# Nanobody substitutions against a Bacillaceae MpsC domain protein

The target was the Na+-translocating membrane potential-generating system MpsC domain-containing protein from Bacillaceae.

Target sequence: MWEKQFESEKWIKQQIAQLYNRVNQEMYEVGVKTLKVELLQNKCIIFAEHKRVPALRALEQGNRALAEQVDAALVDEFKKRLHHLLVKELELPVRTVLKDFDPASGAASTVIYLNEKER

Starting nanobody, numbered sequentially along the chain: QVQLQESGGGLVQPGGSLRLSCAASGFTFSSINMYWVRQAPEKGLEWVSTITAKGSSTYYKDSVKGRFTVSRDNAKNTLYLQMNSLKPEDAAQYYCARVDFPLGSFRPELYRGQGTQVTVSS

Backbone model:
């Protein structure tokens, strides 16, 4: 029996936010200041403000080039982990996860694309 | 045709226990995640629990963690919800469900059975 009363948009936003927060806690162990999930048809956009990990802040002061390389590698790992959880736990037909992060402001954006065809 | 049939509901006192069952047919049960949702009078459907297709991971609404346990027997095409330490706020019609994401949509379609009533009263 198909259900018309299920608040599916609120449920999926909550699930995506929980997965994002889980990956962030596992990788950085610092909190997310703000997190907002928006759905736009076949895309999901996540806006986040992150706290800076103290060790990375210290590294920036002493070796900015290395800090930038570390940040890029962590963004790549974050995308992989988030992609995996979206597929495994929510069965979303994820095509790709795009992400960028600005350590100076703490702002991050993530975009999830779904496949338009079967599977 | 996809069919889901819940059973095991009833009347219990606060602190009591119930075990819900859901018989599934018409699809490959072992290949999809399954869900428990519930609906109290004058409220919308509320997610309760999720179990992955192979049963390797389980997830719960915060208010039921530690009291409810979801499980599945893929050989019997059956989903279960063990409910312990029941509270009045747990009283609801309970449904097992499958969720599907239509092509390119973040708006899941939910297919559920007719449900089984859980009543908690002193």

All structures and outcomes here were computed rather than measured, with each effect judged from a predicted interface.

Trial 1. N33R, in CDR1, ranked lower than the starting design, which served as the parent. A small neutral amide became a long, positively charged side chain. Neither nanobody could be placed reliably on the target, so no particular contact explained the loss.

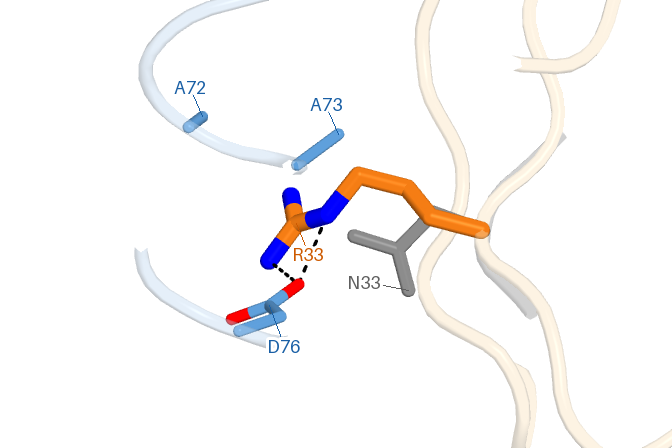
N33R near target A72, A73 and D76, with the parent laid onto the new pose, the old side chain in gray, the new one in orange and target residues in blue. Each close-up shows one of several predicted models, with close polar atoms joined by dashes; only those that persist from model to model count as bonds in the text.

Trial 2. N33Y+L110I was expected to hurt binding and was dropped. It put an aromatic ring in CDR1 and moved a CDR3 side-chain branch closer to the backbone. The docking remained uncertain, and the two effects could not be separated.

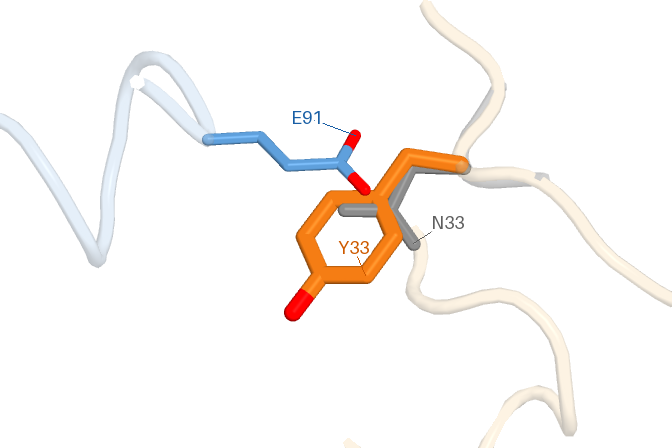
N33Y beside target E91, with the parent superimposed on the new pose.

Trial 3. Y111L, in CDR3, was computed to be unfavorable. Neither pose was trustworthy, but in a related design that docked confidently, nanobody Y111 lay against target M1 and W2. Leucine may have offered too little flat surface to cover that end of the target chain.

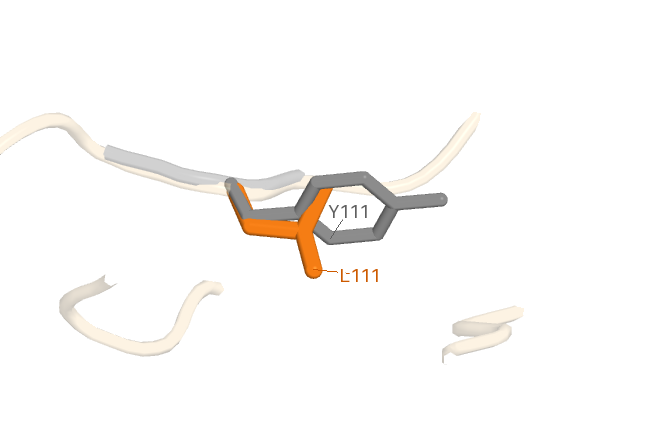
Y111L, with the parent laid onto the new pose and no target residue close enough to be drawn.

Trial 4. With T52Q, in CDR2, predicted affinity decreased. The variant had no dependable pose of its own. In the well-docked relative, nanobody T52 rested against target E89, so the longer, more flexible glutamine may have fitted poorly where a compact side chain sufficed.

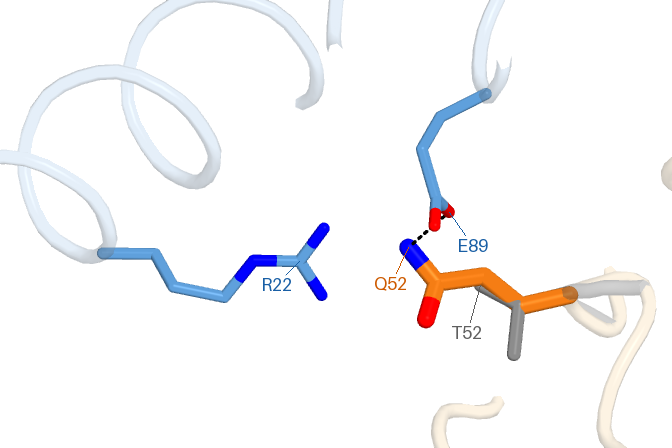
T52Q near target R22 and E89, with the parent overlaid on the new pose.

Trial 5. V99N was predicted to destabilize the complex. It exchanged a branched hydrophobic residue near the start of CDR3 for a polar amide. That could have changed how the loop was supported, although there were no reliable contacts to test the idea against.

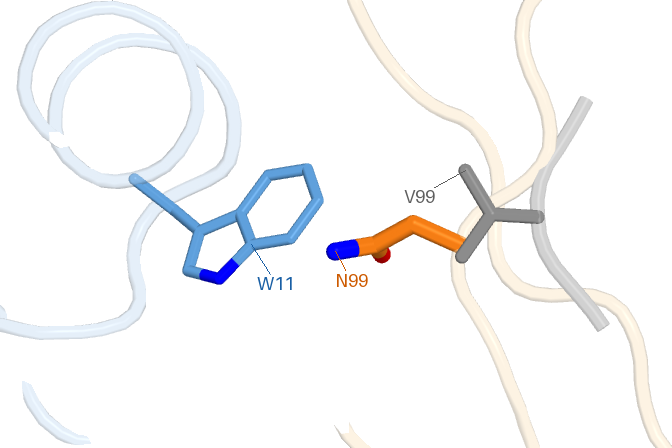
V99N shown with target W11.

Trial 6. F101I, also in CDR3, ranked lower and left the docking unresolved. In the relative, nanobody F101 lay against target W11, I12, L92 and P93. Isoleucine kept the hydrophobic character, so the likelier deficit was the reach and shape of the ring.

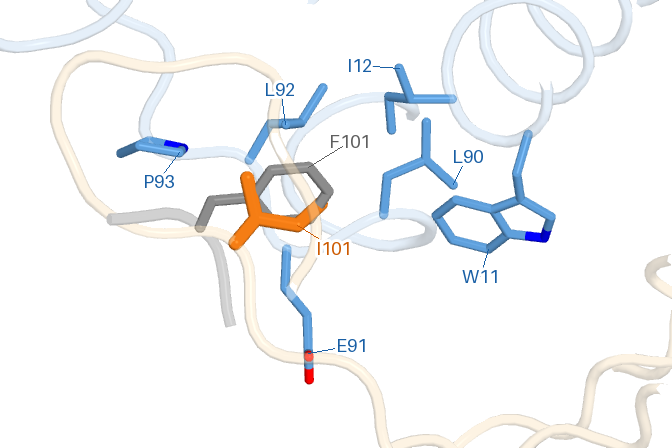
F101I among target W11, I12, L90, E91, L92 and P93.

Trial 7. The CDR3 substitution P108Q was computed to be unfavorable. Its placement was uncertain, but the relative's P108 met the aromatic residues F6 and W11 of the target. Glutamine would have loosened the backbone and brought a polar group to that surface, and either could have been costly.

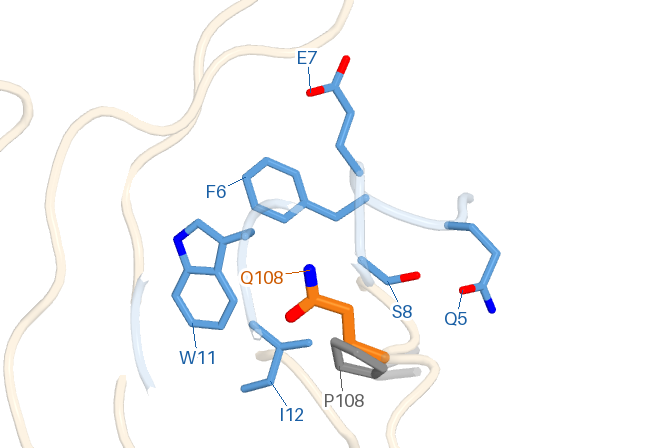
P108Q with target Q5, F6, E7, S8, W11 and I12.

Trial 8. G104Y+P108L decreased predicted affinity. The pair removed both a glycine, which permits unusual backbone angles, and a proline, which restricts them. A change in the shape of CDR3 was plausible, but no credible pose emerged and neither substitution could be blamed alone.

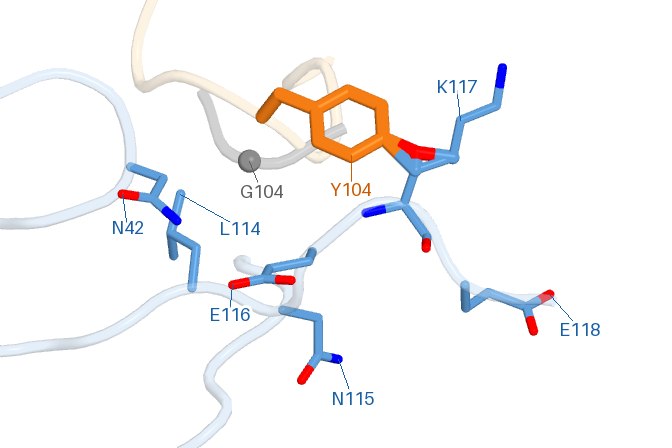
G104Y with target N42, L114, N115, E116, K117 and E118.

Trial 9. F106L was expected to hurt binding. This CDR3 position stayed hydrophobic but lost its ring and some volume. With both parent and variant poorly placed, the models could not show which contacts had suffered.

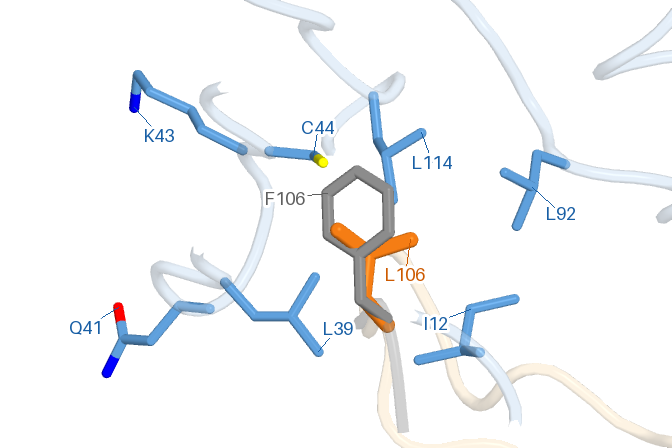
F106L among target I12, L39, Q41, K43, C44, L92 and L114.

Trial 10. S105F was predicted to destabilize the complex, so the starting design remained the parent. A bulky ring in place of a small hydroxyl side chain may have crowded the middle of CDR3. The docking was too uncertain to confirm this.

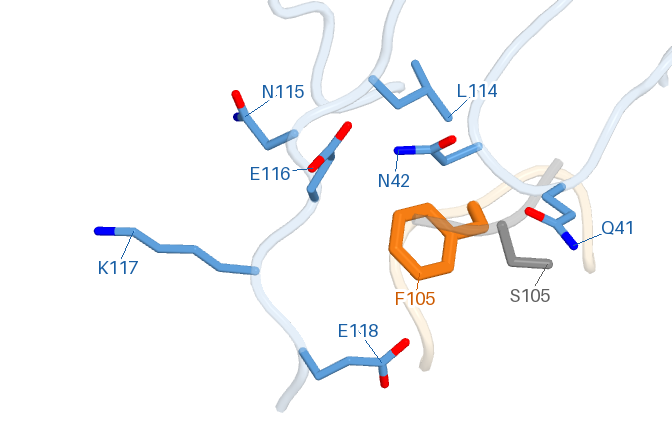
S105F with target Q41, N42, L114, N115, E116, K117 and E118.

Trial 11. S57D, in CDR2, ranked about level with the parent and was not kept. The parent had no settled pose, whereas the variant's D57 formed a salt bridge with target K88. That pairing brought no clear net benefit, perhaps because it only repaid the cost of taking water from the charges or of losing the serine hydroxyl.

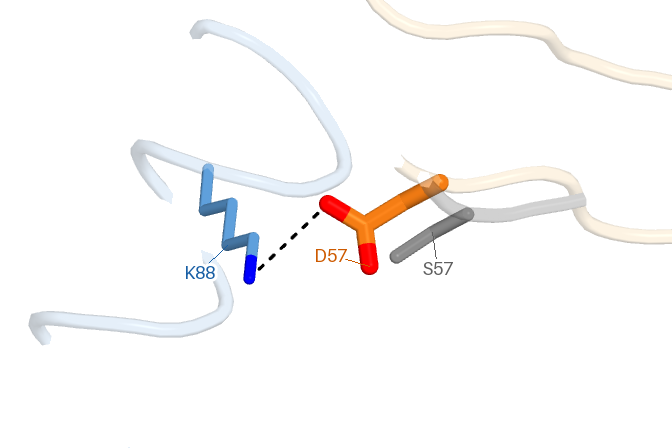
S57D beside target K88.

Trial 12. S57D+F106I ranked lower than the parent. This time there was no reliable pose in which to see a salt bridge. Since S57D alone had been roughly neutral, the CDR3 substitution F106I was the probable cause. Like leucine, isoleucine seemed an inadequate stand-in for the ring.

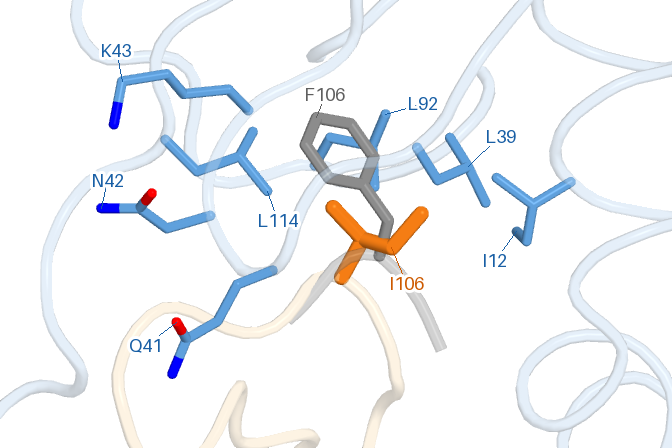
F106I among target I12, L39, Q41, N42, K43, L92 and L114.

Trial 13. N33D was computed to be unfavorable, and its docking was unresolved. Positive, aromatic and negative replacements at this CDR1 position had now all appeared in lower-ranking variants. In the relative, nanobody N33 hydrogen-bonded to the backbone of target K88 and E89 and lay against E91. This suggested a need for a small neutral amide: aspartate matches the size but cannot donate a side-chain hydrogen bond, while arginine and tyrosine are much larger.

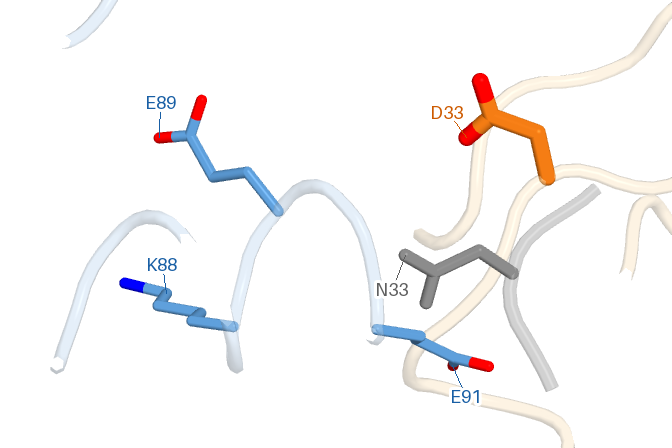
N33D near target K88, E89 and E91.

Trial 14. With K54D, in CDR2, predicted affinity increased, and the variant became the parent. Where the starting design had lacked a dependable pose, nanobody D54 now made a salt bridge with target K88, on a helix. Reversing the charge plausibly replaced a repulsion between two lysines with an attraction. That would also explain the contrast with S57D, which reached the same target lysine but left nanobody K54 in place.

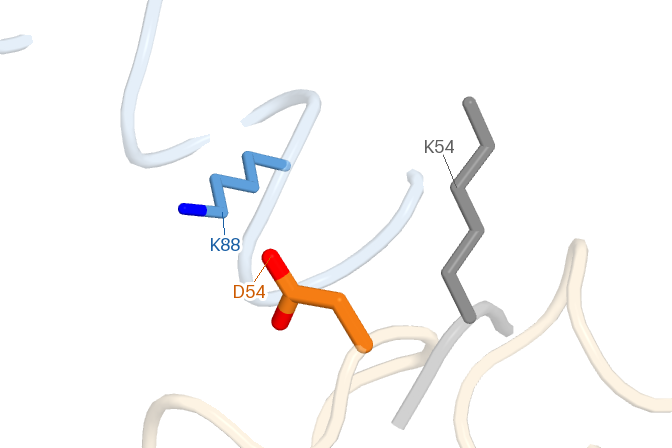
K54D beside target K88.

Trial 15. I32V+R107Q was predicted to stabilize the complex by a large margin, and both substitutions were carried forward. In CDR1, residue 32 only grazed target E91, whether isoleucine or valine. In CDR3, R107 had brushed target S8, while Q107 made no persistent contact. Elsewhere, nanobody S56 gained a hydrogen bond to target K88, and nanobody P108 lost its packing against target W11. These small changes did not account for so large a gain. The loops may have settled differently, but neither substitution was tested alone.

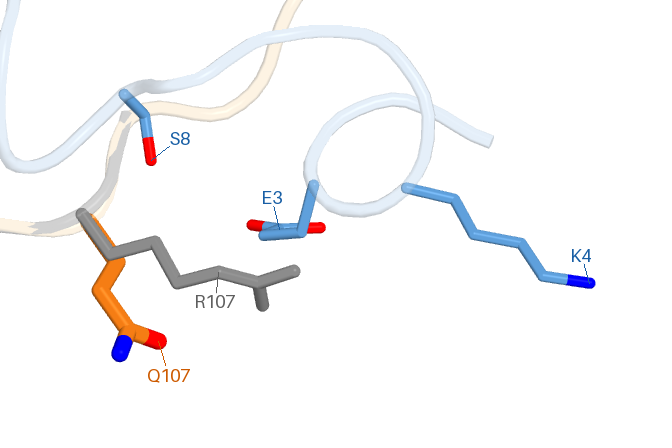
R107Q with target E3, K4 and S8.

Trial 16. D100R, in CDR3, was expected to help binding and was added to the parent. The aspartate had made no lasting contact with the target, whereas the arginine lay against target W2. Nanobody R98 also gained packing with W2, and nanobody E109 with target K4, while framework L45 lost its contact with target F6. Arginine's long chain and flat, charged tip suit a tryptophan ring, so a better hold on the target's N-terminal segment probably outweighed that loss.

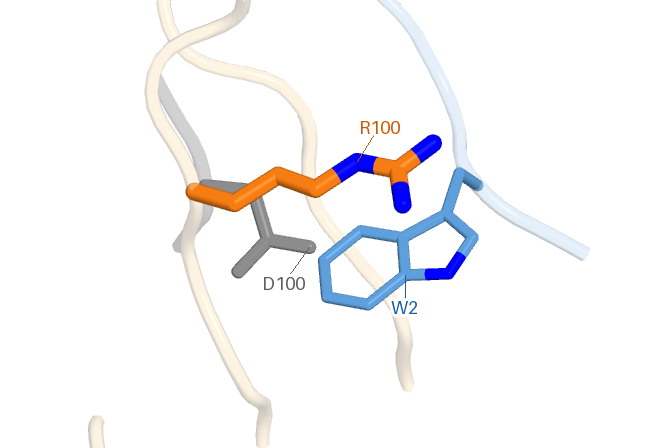
D100R beside target W2.

Trial 17. F106L, made this time in the updated parent, ranked lower and was discarded. Nanobody F106 had contacted target I16, L39, N42, K43, C44, L92, I112 and L114, a largely hydrophobic site drawn from helix, strands and loops. Leucine stayed in the site but no longer reached I16, N42 or I112, and framework V37 lost its packing against target F6. Incomplete filling was the likely explanation, consistent with the earlier leucine and isoleucine variants.

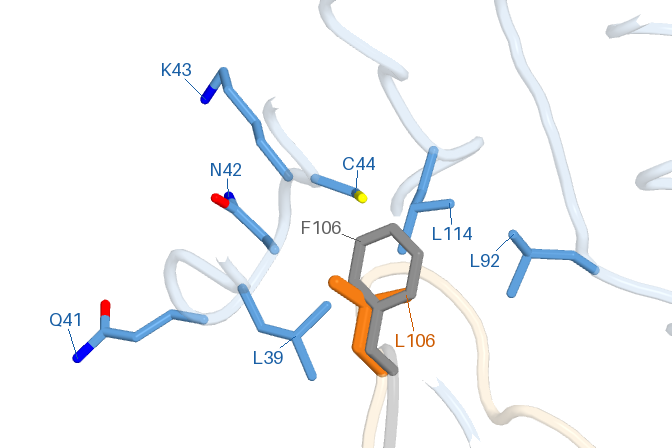
F106L among target L39, Q41, N42, K43, C44, L92 and L114.

The best design of the series was the variant from trial 16, carrying I32V+K54D+D100R+R107Q. It ranked far higher than the start, had a confidently predicted interface, and was the relative used above to interpret the uncertain models.

Its sequence: QVQLQESGGGLVQPGGSLRLSCAASGFTFSSVNMYWVRQAPEKGLEWVSTITADGSSTYYKDSVKGRFTVSRDNAKNTLYLQMNSLKPEDAAQYYCARVRFPLGSFQPELYRGQGTQVTVSS

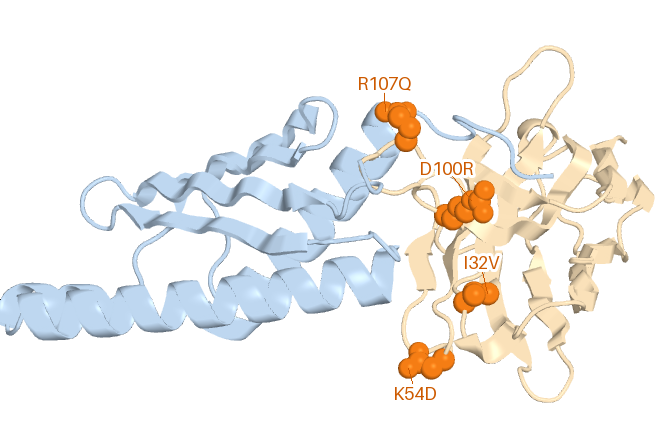
The whole final complex, with the target in pale blue, the nanobody in pale orange and the side chains that differ from the start as orange spheres.

Against this target, the predictions favored a CDR3 that brought aromatic rings to the hydrophobic surface. Nanobody F106 occupied the site around target L39, C44, I112 and L114, and F101 covered target W11, I12, L92 and P93. Between them, nanobody L103 lay along target P93 and N115 to K117, while G104 made a backbone hydrogen bond with target N115.

At the target's N-terminal segment, they favored long or aromatic side chains. Nanobody R98, R100, E109 and Y111 gathered around target W2, and nanobody V37, W47, P108 and L110 met target F6. Target E3 was held by a backbone hydrogen bond with nanobody L110 and a salt bridge with R112.

Around target K88 and E89, the preference was for well-placed polar groups. Nanobody D54 and S56 engaged K88, S57 and Y59 hydrogen-bonded to E89, and N33 reached the backbone of both. An acid was computed to help at nanobody position 54 but made little difference at 57. Nanobody V32 and Q107 were favored as a pair, for reasons the contacts left open.

The predictions argued against lysine at nanobody position 54, aspartate at 100, and smaller aliphatic residues in place of F101, F106 or Y111. On less certain structural evidence, they also disfavored replacing N33 or P108, enlarging T52 or S105, and making V99 polar.